User: The target is a ubiquitin-hydrolase Zn-finger-containing protein from Micrococcaceae: MENRSNNRPIPGISLSSVPSGTGCLECLSGAEPGWWVHLRRCAQCGHIGCCDSSPSQHASAHARTLGHPVITSYEPEEDWFYETNTKKFFRGPRLPDPQSRPLEQPVPAPAEKVPTDWRERIHR
The starting binder is a nanobody: DVQLVESGGGLVNPGGSLRLSCAASGRTFSSYSMGWFRQAPGKEREFVVAIKSDGTTADAVSLEGRFTISRDNAKNTVYLQINSLRPEDTAVYYCASNFDYYDDDLPSPKYYDYWGQGTLVTVSS

A model of the two together, with the target as the first chain:
Amino acid sequence: MENRSNNRPIPGISLSSVPSGTGCLECLSGAEPGWWVHLRRCAQCGHIGCCDSSPSQHASAHARTLGHPVITSYEPEEDWFYETNTKKFFRGPRLPDPQSRPLEQPVPAPAEKVPTDWRERIHR
Amino acid sequence: DVQLVESGGGLVNPGGSLRLSCAASGRTFSSYSMGWFRQAPGKEREFVVAIKSDGTTADAVSLEGRFTISRDNAKNTVYLQINSLRPEDTAVYYCASNFDYYDDDLPSPKYYDYWGQGTLVTVSS
Repeated sequence: MENRSNNRPIPGISLSSVPSGTGCLECLSGAEPGWWVHLRRCAQCGHIGCCDSSPSQHASAHARTLGHPVITSYEPEEDWFYETNTKKFFRGPRLPDPQSRPLEQPVPAPAEKVPTDWRERIHR
Repeated sequence: DVQLVESGGGLVNPGGSLRLSCAASGRTFSSYSMGWFRQAPGKEREFVVAIKSDGTTADAVSLEGRFTISRDNAKNTVYLQINSLRPEDTAVYYCASNFDYYDDDLPSPKYYDYWGQGTLVTVSS
């Protein structure tokens, strides 16, 4: 993490974007198989999508299709940002609350959709 | 279980280079992401760089590309090449393995299941 002295905006980040919800938007809207491992937040529009280990990889798909290449973790107590085109991690500005998914939400989620062998079904 | 052993630390001059090694034993190494972290005295553990099983890498912007990871799956070893060393790079460097998650958990220490004991790098001031 580096404190920068110049006040240049970080491309792909909107300080007014709010999260779309508590889980992966597409999975909760009926996409199959409908479960995810970890969640990511689009730093530009607030889209909450499932991570690249998840079966559906909706956060990356959103980044590509919308041209929103900056994501941040939506997992508790994580503050990293990731620029998907350059594959660089960095610390970014605080975005509007909430800062993460609900603490009580299981991982993977939602519990009723997660197969018992889910670890064999994640992407590498 | 996987065991990780770092080596190659030592005292170096500013502007110099150093190559650290992390030898893995136990389970098949080639299926996992591997990462390097560091911890300076009195500071929190910091993400440096990681490499996925498919060879893609990710690193921290703040380190300005001075840290390069590579892997040799035949030897079950990852390497960290550190260039243009500065006194602020003085730290214990840790190798870690993340066998359940790859791309988007790389900077999060809590998702690494296996950790080495660390190797000390000291850059003279």
How does it sit?

Advisor: The structures and binding effects here are all judgments from a prediction model, not measurements. Numbering runs sequentially along each chain, without an antibody scheme.

The binder's CDR2 and nearby framework lie against a target strand, where Asp59 and Val61 form backbone hydrogen bonds with the target's Phe89. In CDR3, Asp104 and Asp105 pair with the target's Arg40, while Pro107, Ser108 and Tyr111 cover a patch formed by the target's His38, Glu78, Trp80 and Phe89.

User: What does Asp104Ser do? The aspartate forms a salt bridge with the target's Arg40 and a hydrogen bond to the backbone of its Asp52.

Advisor: Predicted affinity decreases sharply, and no reliable pose emerges. Serine is shorter and uncharged, so it probably cannot hold both partners.

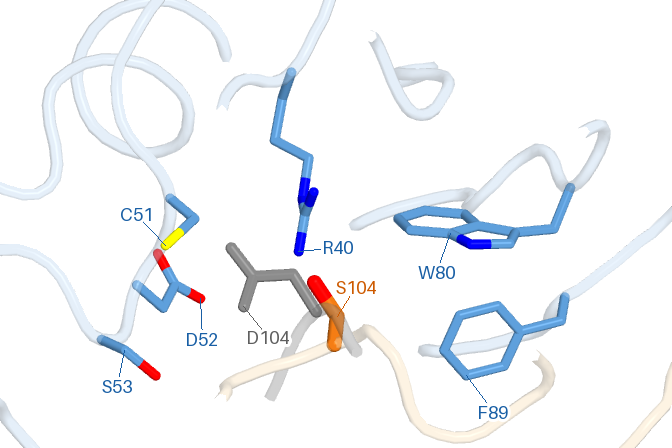
Asp104Ser near the target's Arg40 and Asp52, with the old side chain gray, the new one orange and target residues blue. Dashes in these pictures mark polar contacts in a single prediction; only those that persist from model to model count as bonds in the text.

User: Next door, Asp105 hydrogen-bonds to the target's His38 and pairs with its Arg40. What about Asp105Glu?

Advisor: It is predicted to diminish binding. Glutamate keeps the salt bridge but loses the bond to His38. The extra methylene likely misplaces the carboxylate, suggesting that length matters as well as charge.

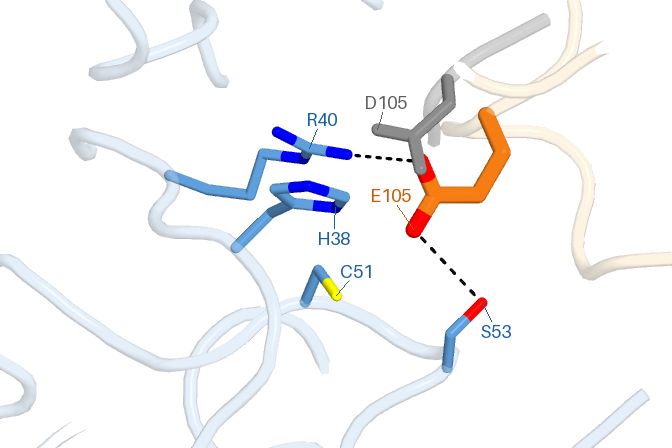
Asp105Glu with the target's His38 and Arg40.

User: And Tyr111Asp? This CDR3 tyrosine rests against the target's His38 and Glu78 and hydrogen-bonds to the latter.

Advisor: The mutation is predicted to be deleterious. Aspartate only grazes His38 and has no hold on Glu78. It seems too short, and its charge is a poor match for an acidic neighbour.

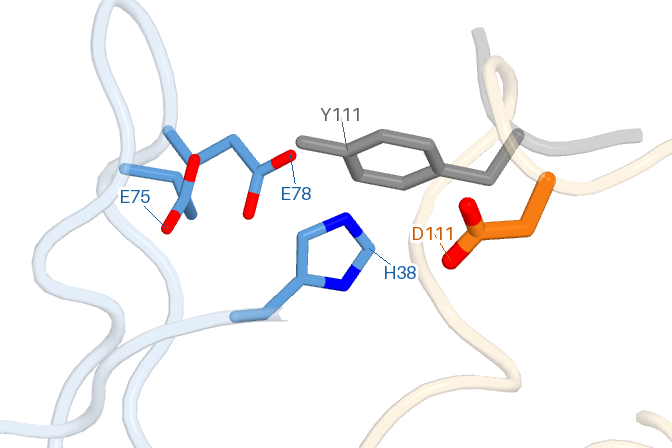
Tyr111Asp with the target's His38, Glu75 and Glu78.

User: How does Ser108His/Tyr111Arg fare? It replaces that tyrosine and the serine that hydrogen-bonds to the target's Glu78 and Trp80.

Advisor: The pair is predicted to be neutral, so the baseline remains the starting design. His108 leans on Glu78 without the serine's hydrogen bonds, and Arg111 forms a salt bridge with Glu78. Gains and losses may cancel, but this variant cannot separate them.

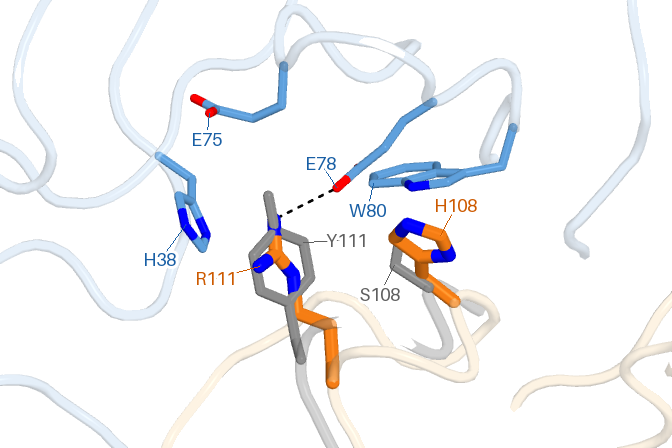
Ser108His/Tyr111Arg with the target's His38, Glu78 and Trp80.

User: Pro107 sits against the target's Trp80 and Phe89. What happens with Pro107Trp/Tyr111Leu?

Advisor: Predicted affinity decreases. Trp107 touches the same aromatics, while Leu111 meets the target's Val37, His38 and Trp118 and leaves Glu78. The pose shifts, and the binder's Asp59 loses its bonds to the target's Lys88 and Phe89. Added bulk may displace the binder, though either mutation could be responsible.

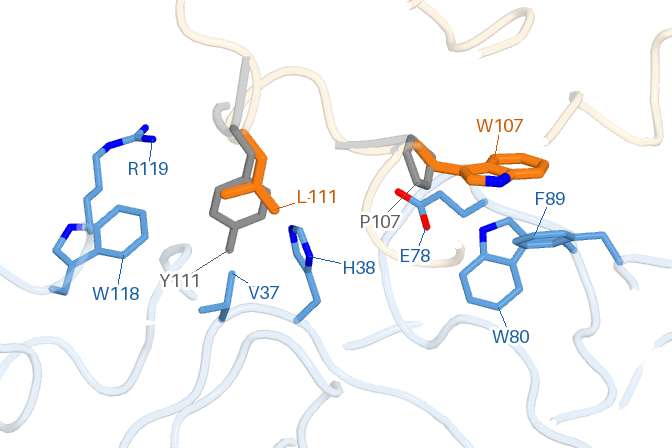
Pro107Trp/Tyr111Leu with the target's Val37, His38, Trp80, Phe89 and Trp118, the old binder laid onto the new pose.

User: What about Asp59Asn in CDR2? Besides its backbone bond, the aspartate lies against the target's Lys88 and forms a salt bridge with it.

Advisor: This is predicted to diminish binding greatly, leaving no dependable pose. Asparagine keeps nearly the same shape and could make the same backbone bond, which points to the negative charge as the important feature.

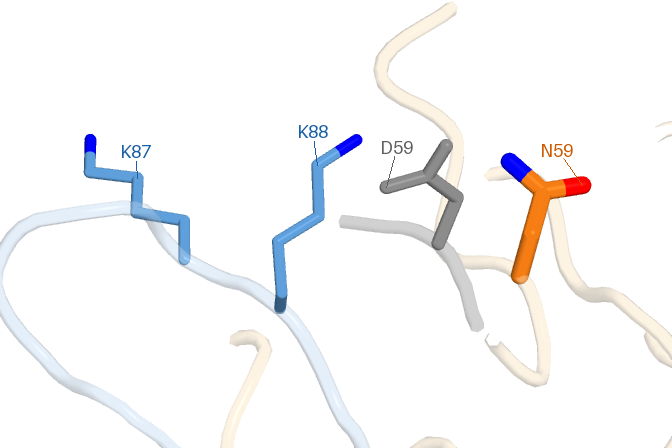
Asp59Asn with the target's Lys87 and Lys88.

User: And Pro107Leu/Tyr111His, replacing the proline on the target's Trp80 and Phe89 and the tyrosine on its His38 and Glu78?

Advisor: The combination is predicted to be strongly deleterious, and the complex cannot be placed with confidence. Leucine might crowd the aromatics, or histidine might fall short of Glu78. Neither is isolated here.

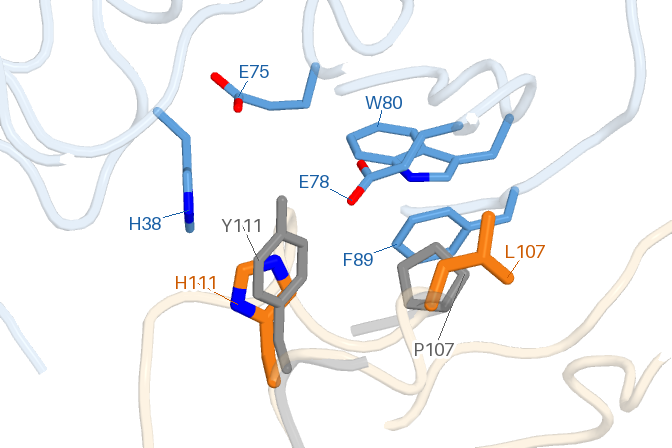
Pro107Leu/Tyr111His with the target's His38, Glu78, Trp80 and Phe89.

User: Asp59Gly/Asp104Asn changes the partners of the target's Lys88 and Arg40 together. What follows?

Advisor: A large decrease in predicted affinity, with no trustworthy pose. Both positions lose their charge, which fits the earlier single mutations, although the share of each is unknown.

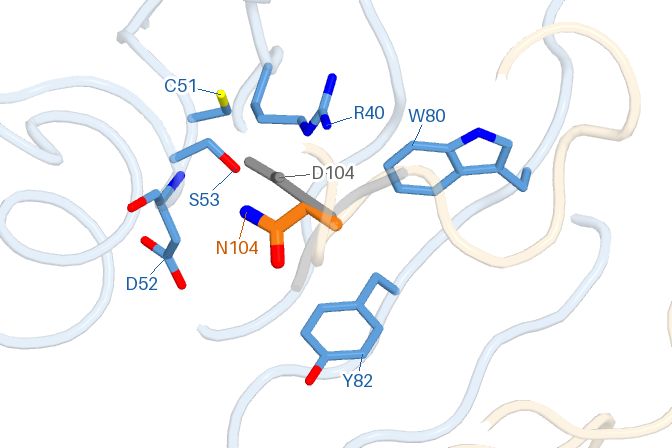
Asp104Asn with the target's Arg40, Asp52 and Tyr82.

User: Ser31 in CDR1 and Phe99 in CDR3 only brush the target's Arg124. What does Ser31Leu/Phe99Tyr do?

Advisor: It is predicted to diminish binding. Neither new side chain makes lasting contact with the target, and the contacts offer no clear explanation for the decline.

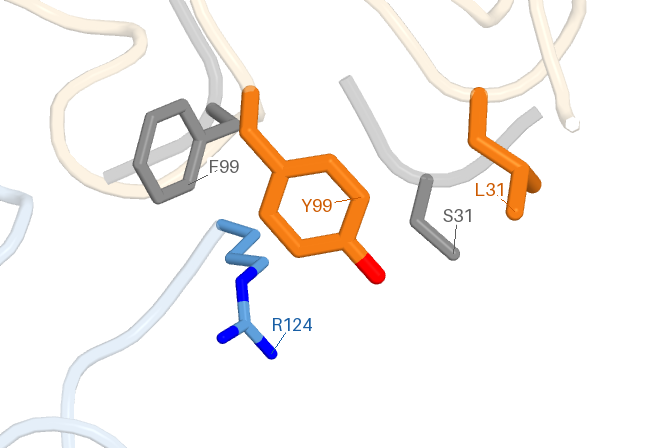
Ser31Leu/Phe99Tyr with the target's Arg124.

User: Tyr101 in CDR3 makes just glancing contact with the target's Ser53. How about Tyr101Ser?

Advisor: Predicted affinity decreases steeply, and no convincing pose remains. So light a contact does not explain this. The ring may support the shape of CDR3 or fill space beside the target.

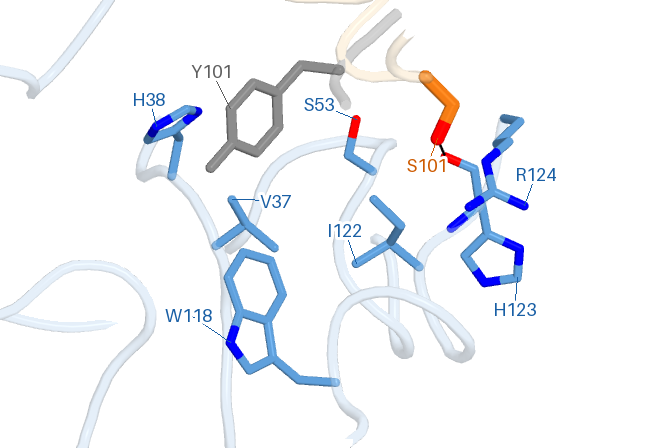
Tyr101Ser with the target's Ser53, Trp118, Ile122 and His123.

User: What about Ser108Lys, at the serine bonded to the target's Glu78 and Trp80?

Advisor: It is predicted to be highly deleterious, with no credible pose. Although Glu78 offers an opposite charge, a long side chain with a charged tip probably fits badly this close to Trp80.

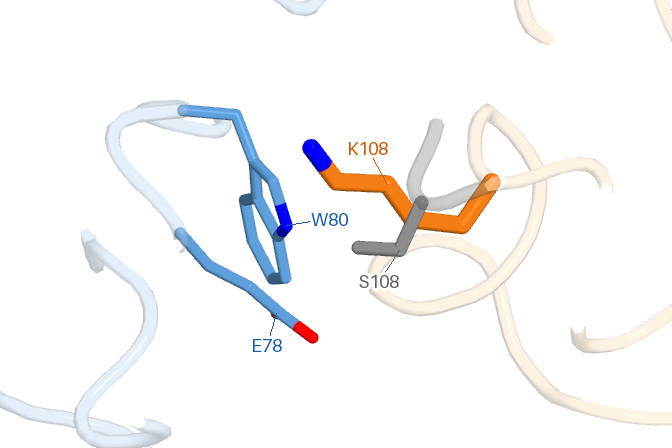
Ser108Lys with the target's Glu78 and Trp80.

User: And Asp104Tyr, in place of the aspartate linking the target's Arg40 and the backbone of its Asp52?

Advisor: Predicted affinity decreases drastically, and the pose is undetermined. Every variant that removes this carboxylate fares similarly, whatever the replacement's size, so the lost charge is the likeliest common cause.

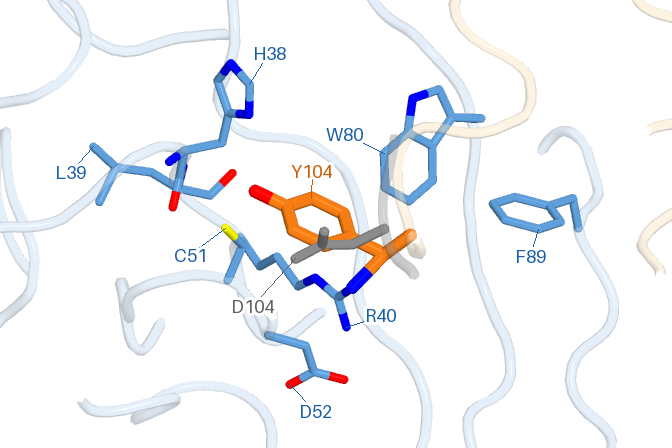
Asp104Tyr with the target's Arg40, Asp52 and Trp80.

User: Ser108Val swaps the hydroxyl that bonds to the target's Glu78 and Trp80 for a nonpolar branch. What is the result?

Advisor: It is predicted to boost binding greatly, and this variant becomes the baseline. Valine nestles against both residues. Elsewhere, the binder's Ala58 gains contact with the target's Lys87, and Asp59 adds a backbone bond to it. Compact hydrophobic packing apparently suits this spot better than serine's hydrogen bonds or lysine's long reach.

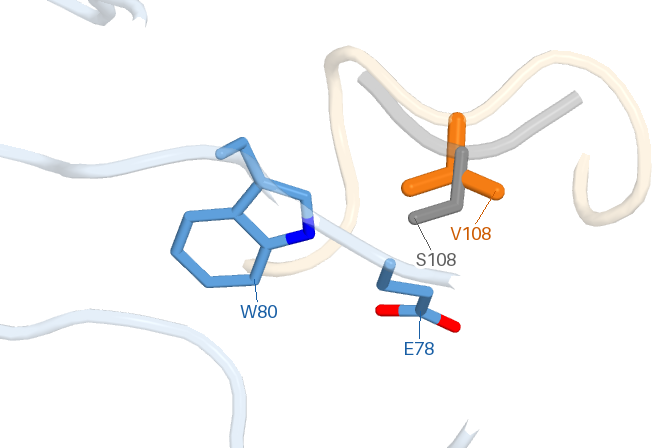
Ser108Val with the target's Glu78 and Trp80.

User: On that baseline, what about Ser53Tyr/Tyr111Arg? The binder's Ser53, in CDR2, skims the target's Arg124, while Tyr111 touches the target's His38 and bonds to its Glu78.

Advisor: The pair is predicted to be deleterious and is not kept. Tyr53 settles against Arg124, and Arg111 hydrogen-bonds to His38 and pairs with Glu78. However, the binder's Tyr32 loses Arg124, and Asp104 loses its hold on the target's Asp52. Those losses may outweigh the gains, but cannot be assigned to either mutation from this variant.

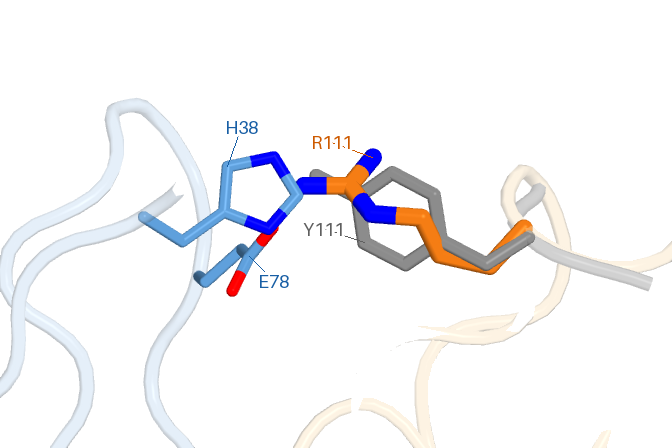
Tyr111Arg with the target's His38 and Glu78.

User: In the baseline, Tyr102 in CDR3 lies against the target's His123 and Arg124, and Pro107 against its Trp80 and Phe89. What does Tyr102Gly/Pro107Gly do?

Advisor: Predicted affinity increases, and both glycines join Val108 in the baseline. The backbone of Gly102 hydrogen-bonds to the target's Ser53, while Gly107 has only faint contact with Phe89. The binder's Asp100 now meets the target's Arg124, and Asp103 pairs with the target's Lys87, though it also nears the like-charged Asp52. A slimmer, more flexible loop may seat better, but neither glycine can be credited alone.

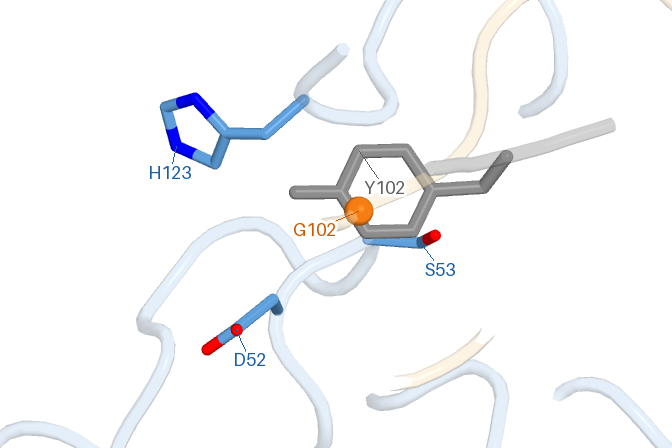
Tyr102Gly with the target's Asp52, Ser53 and His123, the old binder laid onto the new pose.

User: And Tyr111Arg by itself? Here the tyrosine rests on the target's His38 and hydrogen-bonds to both His38 and Glu78.

Advisor: It is predicted to be beneficial and is carried forward. Arginine keeps the packing and hydrogen bond with His38 and forms a salt bridge with Glu78, despite approaching the target's positive Arg40. The binder's Lys110 gives up its own salt bridge with Glu78, while framework Glu44 gains one with the target's Arg91. Arginine's reach and charge plausibly suit this site. Its earlier neutral and deleterious results may reflect the accompanying mutations or the different CDR3 around it.

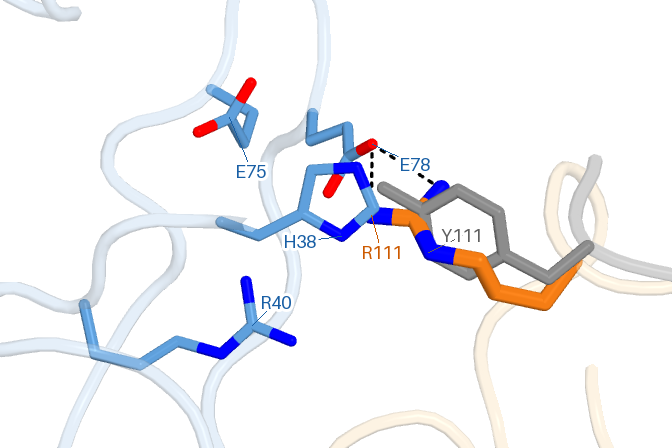
Tyr111Arg with the target's His38, Arg40 and Glu78.

User: Which design is best overall?

Advisor: The one carrying Tyr102Gly/Pro107Gly/Ser108Val/Tyr111Arg, which has a confidently modelled interface and far higher predicted affinity than the start.
Its sequence is: DVQLVESGGGLVNPGGSLRLSCAASGRTFSSYSMGWFRQAPGKEREFVVAIKSDGTTADAVSLEGRFTISRDNAKNTVYLQINSLRPEDTAVYYCASNFDYGDDDLGVPKRYDYWGQGTLVTVSS

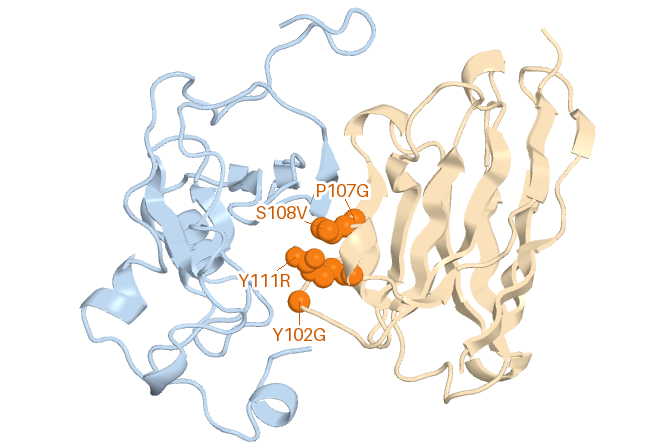
The final complex, with the target pale blue, the binder pale orange and side chains that differ from the start as orange spheres.

User: What does this target want from a binder?

Advisor: The predictions favor aspartates at binder positions 59, 104 and 105. Asp59 pairs with the target's Lys88 and, with Val61, holds the Lys87 to Phe90 strand through backbone bonds. Asp104 and Asp105 meet the target's Arg40.

They also favor a compact hydrophobic residue at 108 against the target's Trp80, and tyrosine retained at 101, which in the final design touches the target's Ile122. Position 111 seems to need a long hydrogen-bond donor spanning the target's His38 and Glu78, with arginine preferred in the loop carrying Val108 and both glycines. The glycines at 102 and 107 are supported only as a pair.

The predictions argue against neutralizing Asp59 or Asp104, lengthening Asp105, shrinking Tyr101 to serine, or placing lysine at 108 or aspartate at 111. Bulkier residues at 31, 53, 99 and 107 also appear only in variants with lower predicted affinity, although each comes paired with another mutation.